Interviewer: The target is the protein component of ribonuclease P from Bacillota: MLAKRYRLTKRGSFAYVYKKGETARGKHFTLVFVRGKDAPRIGVSVGNKVGHAVVRNKLKRRIRAVIGSKIRAIKPCQAIVAAKKDAAGLTFAEVESEICSLIAKSNLAIDEKKD

The starting binder is a nanobody: QVQLQESGGGLVQPGGSLRLSCAASGSKFKVLFMGWYRQAPGKQRELVAAITSYGTTDYADSVKGRFTISRDNAKNTVYLQMNSLKPEDTAVYYCTAFIRRRGRFYWGQGTQVTVSS

Predicted starting complex, target first:
Amino acid sequence: MLAKRYRLTKRGSFAYVYKKGETARGKHFTLVFVRGKDAPRIGVSVGNKVGHAVVRNKLKRRIRAVIGSKIRAIKPCQAIVAAKKDAAGLTFAEVESEICSLIAKSNLAIDEKKD
Amino acid sequence: QVQLQESGGGLVQPGGSLRLSCAASGSKFKVLFMGWYRQAPGKQRELVAAITSYGTTDYADSVKGRFTISRDNAKNTVYLQMNSLKPEDTAVYYCTAFIRRRGRFYWGQGTQVTVSS
Repeated sequence: MLAKRYRLTKRGSFAYVYKKGETARGKHFTLVFVRGKDAPRIGVSVGNKVGHAVVRNKLKRRIRAVIGSKIRAIKPCQAIVAAKKDAAGLTFAEVESEICSLIAKSNLAIDEKKD
Repeated sequence: QVQLQESGGGLVQPGGSLRLSCAASGSKFKVLFMGWYRQAPGKQRELVAAITSYGTTDYADSVKGRFTISRDNAKNTVYLQMNSLKPEDTAVYYCTAFIRRRGRFYWGQGTQVTVSS
């Protein structure tokens, strides 16, 4: 589950991120993002090519659950996780791994010092 | 306690090769993602190569065709074979891993790679 305070809302924020954002591409997802100063705000985009409404909504919930479990590891940003047409066939673990890879590729992973 | 231990850095001439290794201790934990970052002085840390637990790899454009990432899931160890090294590859190389149980990324101390004539 992704708490409301971490969700990207529709006040043109999707359009802004798509227009100004950097892009990290994966096999089944694309992350489009703009660095920010506030806590991360993450949107999810699952287009009609992925499947029917039930399939799309299930995938959206899964993506939000994955992001929610990792929100404390993400640097301030506005970002969109956009699913590709084959993403609905992935297991939860596969979605999780690919989203982690995109966060790292985007240089949005928080660097925690051990010392 | 999760710890990442890098090894294999050093000084090499242009065109040479190095192989980096990184083991993640704390063997109870599922490691979903392992990767290598590098940071040159005055620059931002950049992802060089990454590999998922399912074997999917990704590379920075600047190293494609020269670097190869691999992992041994049983040992939670990731390797970076670096061939055809160039002076611009000079940096501190950091291992990173995402541990599912902890919900966060872990970083190693770094190993210096220097490519100089």

Where does it sit?

Designer: Mainly along the target's helix from A93 to K105, reaching a neighbouring helix at K70 and A73 and the loop from N107 to E112. Numbering is sequential along each chain, without an antibody scheme. Plausible as they may be, all structures and binding effects here are computed, not measured.

Interviewer: What does F105T do in the binder's CDR3?

Designer: It is predicted to be severely damaging. The binder's F105 lies against the target's A73, C100, I103, A104 and A109. Threonine is probably too small and polar to cover that hydrophobic patch, and the variant has no reliable placement.

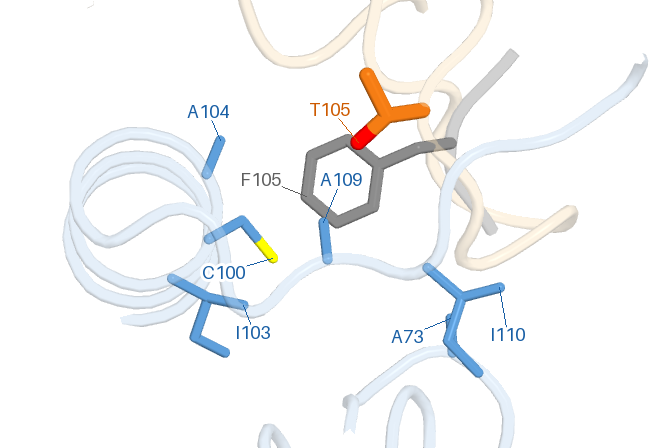
F105T near target A73, C100, I103 and A109, with the old side chain gray, the new orange and target residues blue. Only one of the repeated predictions is pictured each time, with dashes for its possible hydrogen bonds; the text goes by what most predictions agree on, which may be fewer bonds.

Interviewer: And F33T in CDR1, with R104K in CDR3?

Designer: Computed binding goes down sharply, leaving the pose uncertain. The binder's F33 rests on target C100, S101 and A104, while its R104 forms a salt bridge with target E112. Lysine keeps the charge, so lost hydrophobic bulk at 33 is a plausible cause, though either swap could matter.

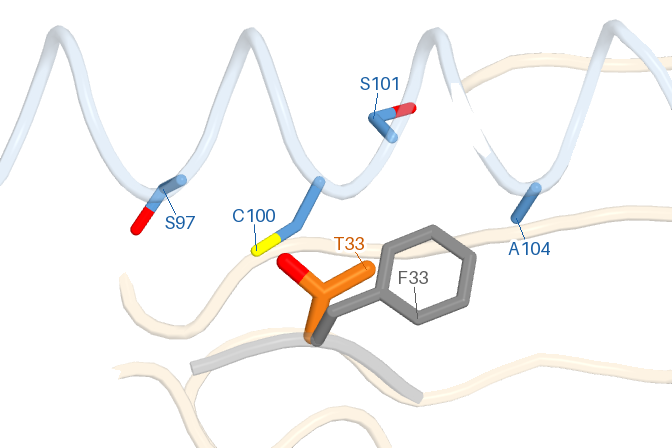
F33T near target C100, S101 and A104, overlaid on the earlier pose.

Interviewer: How about R100L in CDR3?

Designer: That is expected to reduce affinity greatly. The binder's R100 lies against target E96 and pairs with its negative charge. Leucine cannot make that salt bridge, which may be why no convincing pose emerges.

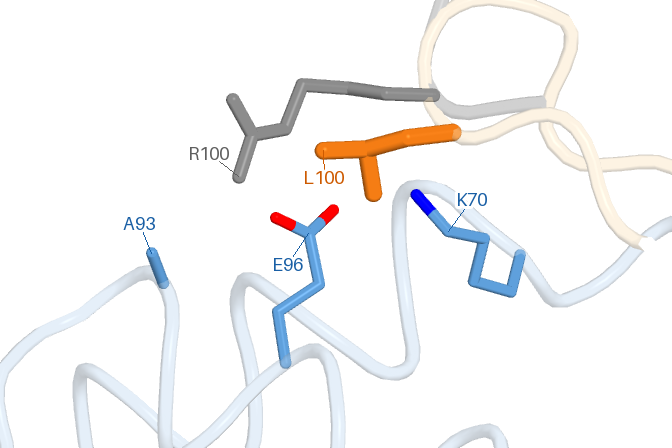
R100L near target K70, A93 and E96.

Interviewer: What about F33Y with Y54F in CDR2?

Designer: This variant is predicted to bind more weakly. It adds a hydroxyl at 33, facing target C100 and S101, and removes one at 54, where tyrosine meets target A93, E94 and S97. With the geometry in doubt, neither swap can be singled out.

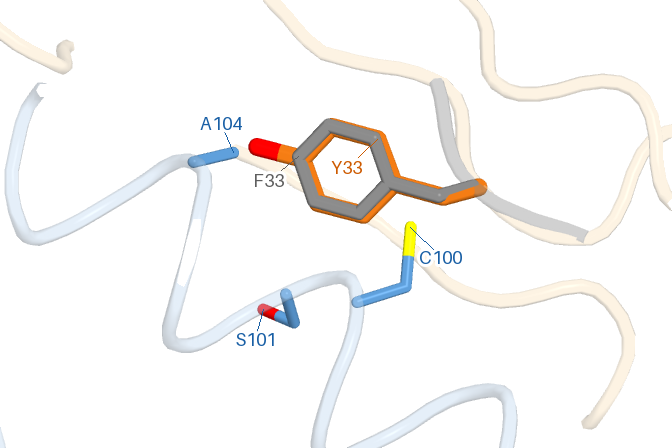
F33Y near target C100, S101 and A104.

Interviewer: And isoleucine at both, F33I and Y54I?

Designer: The pair is predicted to diminish binding heavily, and its placement is unresolved. Isoleucine is hydrophobic but branches next to the backbone, so it may fit the target's helix less well than one or both of the rings.

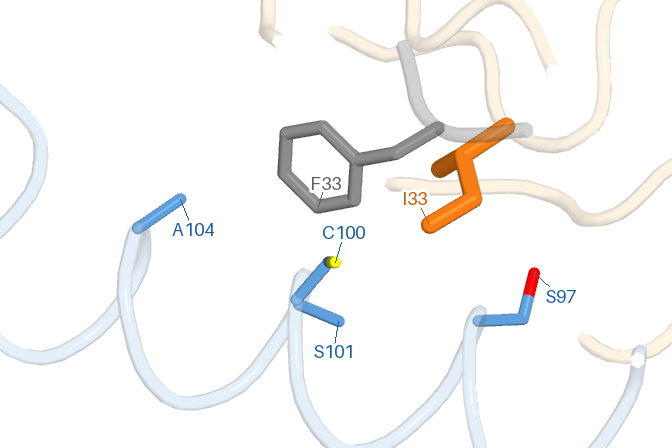
F33I near target S97, C100, S101 and A104.

Interviewer: What happens with S53T in CDR2 and R100K?

Designer: They are predicted to be tolerated, with no real gain, so the starting design stays. The binder's S53 only grazes target S97, and threonine makes no lasting contact. Lysine keeps both the packing and the salt bridge with target E96. Set beside R100L, this suggests positive charge is what counts at 100.

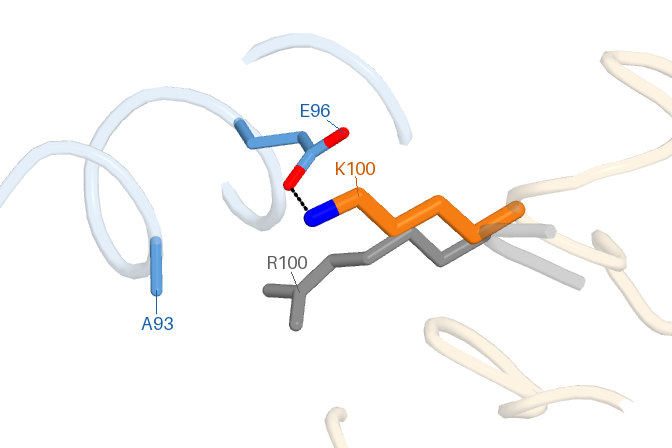
R100K near target A93 and E96.

Interviewer: And D58K in CDR2, with R100W?

Designer: Computed binding drops steeply, with no trustworthy pose. The binder's D58 pairs with target K105, so lysine would face a like charge, while tryptophan cannot replace the salt bridge to target E96. Either loss might be enough.

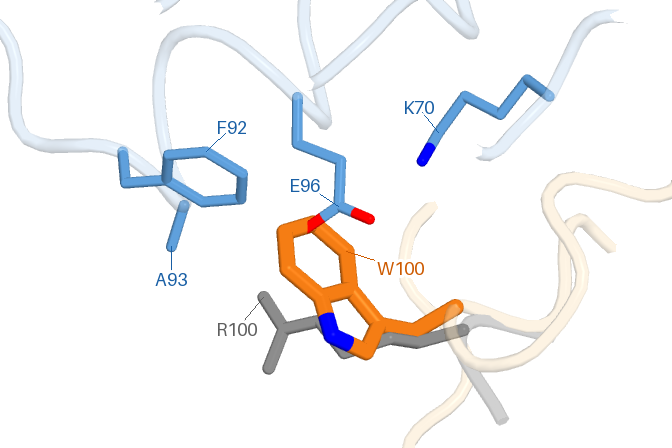
R100W near target K70, F92, A93 and E96, overlaid on the earlier pose.

Interviewer: How does Y54L fare with F98Y in CDR3?

Designer: This is predicted to boost binding greatly, and becomes the best design so far. The binder's Y98 keeps the ring's contacts with target K70 and C100, and adds a hydrogen bond to the backbone of target S69. L54 holds on to target A93 and E94 but leaves S97.

Elsewhere, binder L32 reaches target C100, and binder L47 meets target A104 as F105 leaves it. Binder R45 also comes near the like charge of target K114. The hydrogen bond is an attractive explanation, but the two swaps share the credit.

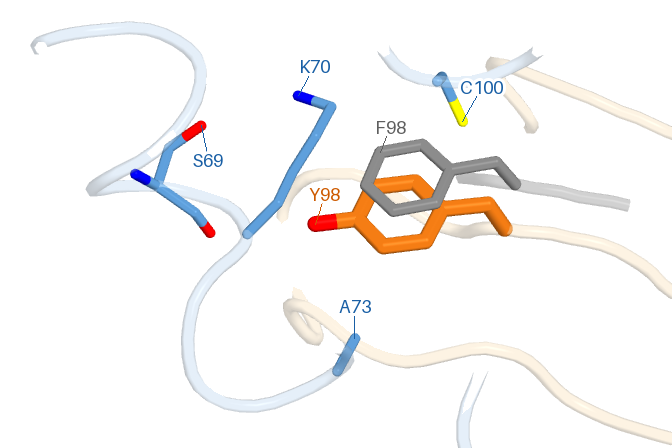
F98Y near target S69, K70, A73 and C100.

Interviewer: From there, what about F33M and R100Y?

Designer: The variant is predicted to bind much more weakly, and cannot be placed with confidence. Methionine puts a flexible chain where a ring meets target C100, S101 and A104. Tyrosine gives up the charge facing target E96, which could alone account for the result.

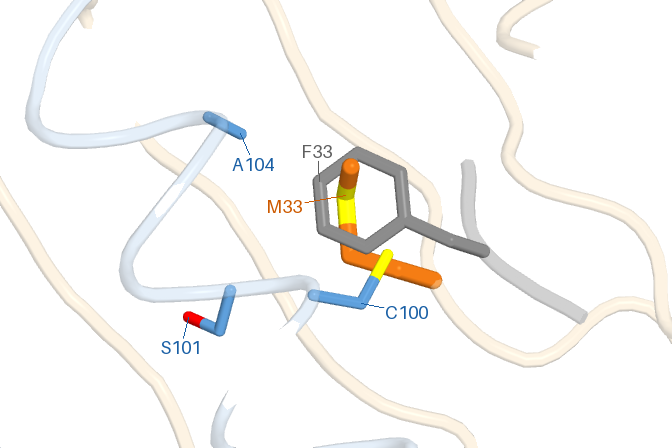
F33M near target C100, S101 and A104.

Interviewer: And Y98P?

Designer: Expected affinity is greatly reduced. Proline has neither the ring that lies on target K70 and C100 nor the hydroxyl that reaches S69. It may also distort the start of CDR3, though the pose is too uncertain to tell.

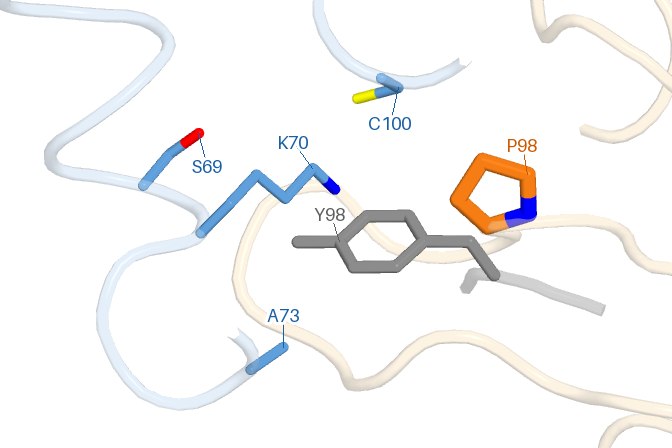
Y98P near target S69, K70, A73 and C100.

Interviewer: What does D58N do?

Designer: It is predicted to be highly damaging, and no dependable pose remains. Asparagine is nearly the same shape as aspartate but neutral, so this single swap points to the salt bridge with target K105 as important.

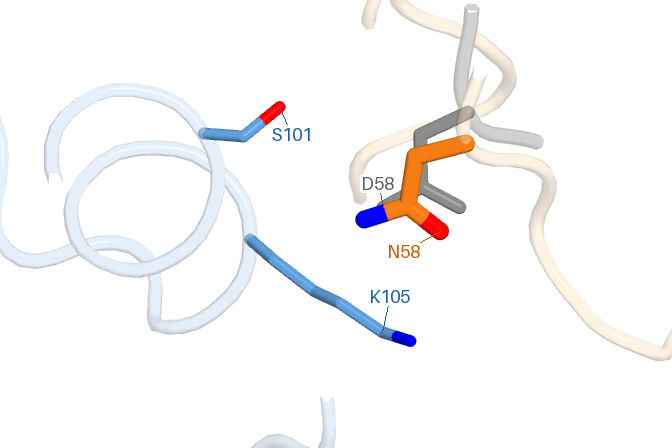
D58N near target S101 and K105.

Interviewer: And D58E, with G103E in CDR3?

Designer: Computed binding goes down. The binder's E58 still pairs with target K105, and E103, like the glycine, only brushes target S69 and A73. The contacts don't explain the loss; a longer acid at 58 or a less flexible CDR3 might.

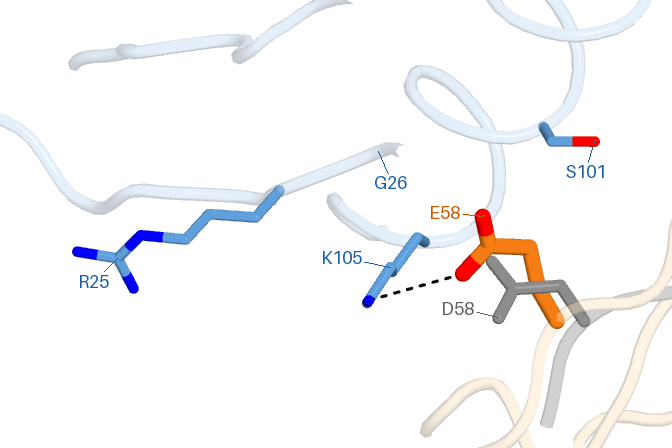
D58E near target R25, G26, S101 and K105.

Interviewer: How about F33L alone?

Designer: It is expected to enhance affinity, and joins Y54L and F98Y in the best design so far. Leucine stays on target C100 and S101 while giving up A104. A ring is evidently unnecessary here, and leucine's shape may sit more comfortably against the helix. The isoleucine and methionine variants carry other swaps, so they are not clean comparisons.

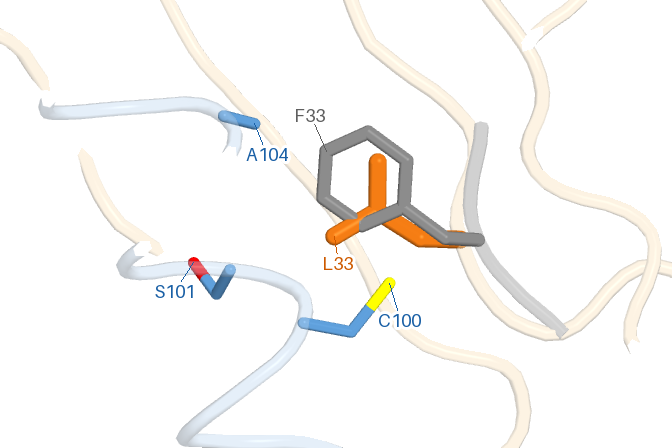
F33L near target C100, S101 and A104.

Interviewer: What about T52Y in CDR2, with F105Q?

Designer: Together they are predicted to diminish binding drastically, leaving the arrangement unclear. Tyrosine may crowd target S97, where the binder's small T52 rests. Glutamine puts a polar amide where F105 covers target A73, I103 and A109. Both could contribute.

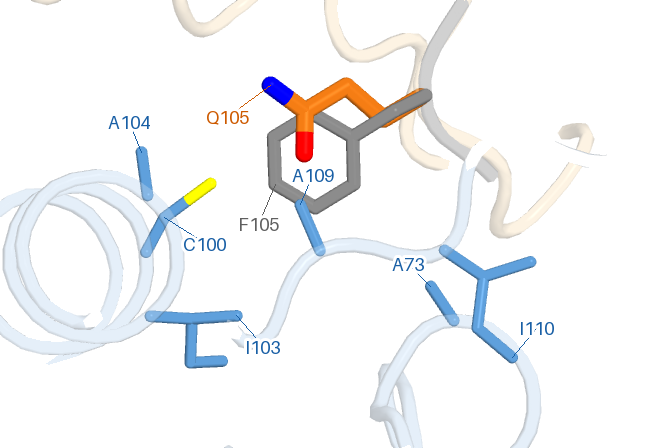
F105Q near target A73, I103 and A109, overlaid on the earlier pose.

Interviewer: And L33Y with L54F?

Designer: Computed binding falls a long way, without a credible pose. Rings replace the leucines facing target C100 and S101, and A93 and E94. The same tyrosine and phenylalanine pairing also fares poorly in the starting design, but which member is responsible stays open.

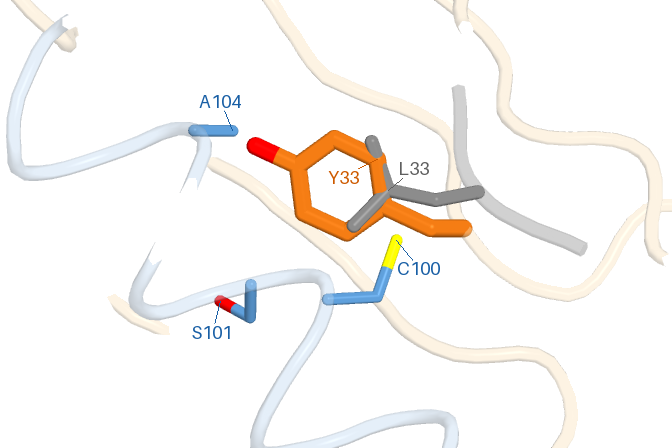
L33Y near target C100, S101 and A104.

Interviewer: What do R104D and F105L give?

Designer: A variant predicted to bind far more weakly, with its position unsettled. Aspartate turns the salt bridge with target E112 into a likely repulsion, and leucine offers less surface to target A73, I103 and A109. Whether leucine alone would serve is unknown.

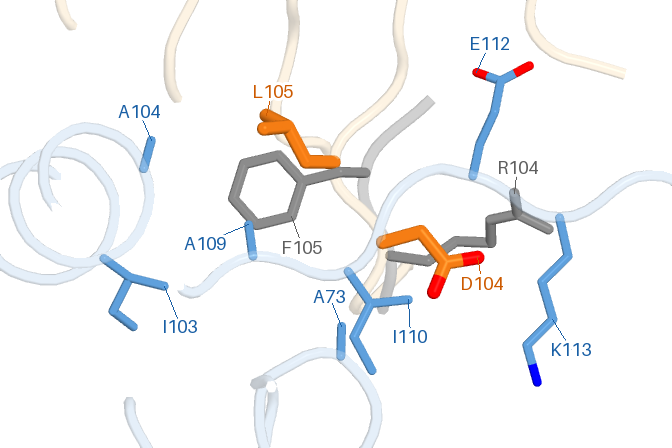
F105L and R104D near target A73, I103, A109 and E112.

Interviewer: And L32G in CDR1, with F105N?

Designer: This is predicted to be very damaging, and the model finds no firm placement. Glycine removes the side chain lying on target E96 and C100, while asparagine is small and polar for the patch under the binder's F105. Both probably cost hydrophobic packing.

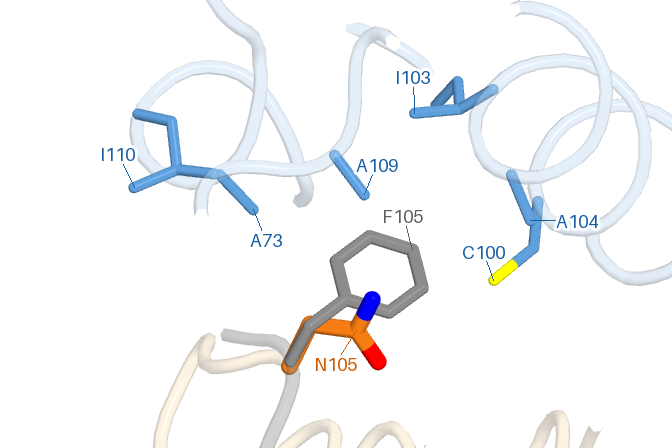
F105N near target A73, I103 and A109, overlaid on the earlier pose.

Interviewer: What about F29L and K30D in CDR1?

Designer: They are predicted to be advantageous, and both enter the best design so far. Neither position touches the target consistently, before or after, but the binder's L32 gains contact with target S97. The effect may be indirect, through loop shape or through less positive charge near a basic protein.

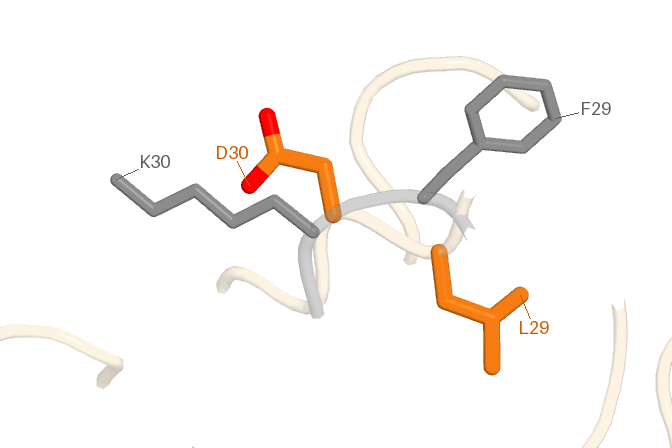
F29L and K30D, with no target residue close enough to draw.

Interviewer: Which design is best overall?

Designer: The one carrying F29L, K30D, F33L, Y54L and F98Y. It is predicted to bind much more tightly than the start, with a confidently modelled interface: QVQLQESGGGLVQPGGSLRLSCAASGSKLDVLLMGWYRQAPGKQRELVAAITSLGTTDYADSVKGRFTISRDNAKNTVYLQMNSLKPEDTAVYYCTAYIRRRGRFYWGQGTQVTVSS

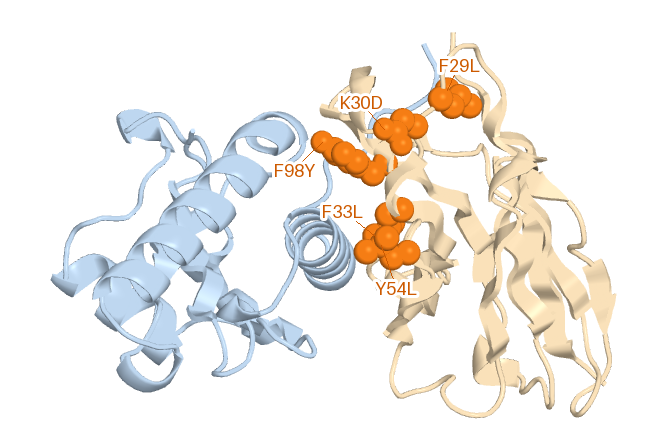
The whole final complex, with the target pale blue, the binder pale orange and side chains that differ from the start as orange spheres.

Interviewer: So what does this target want from a binder?

Designer: The predictions favor hydrophobic cover around the target's C100: phenylalanine at binder 105, leucine at 33, and probably leucine at 32. They favor tyrosine at 98 together with leucine at 54, although the hydrogen bond to target S69 is not among the final contacts. L29 with D30 seems to help indirectly.

Around that core, they favor matched charges: aspartate at binder 58 for target K105, arginine or lysine at 100 for target E96, and, less certainly, arginine at 104 for target E112. The binder's framework residues Y37, R45, L47 and W107 also hold the target from A104 to D111, but no variant tests them.

The things to avoid are neutralizing or reversing those charges, a small or polar side chain at binder 105, proline at 98, and tyrosine at 33 paired with phenylalanine at 54.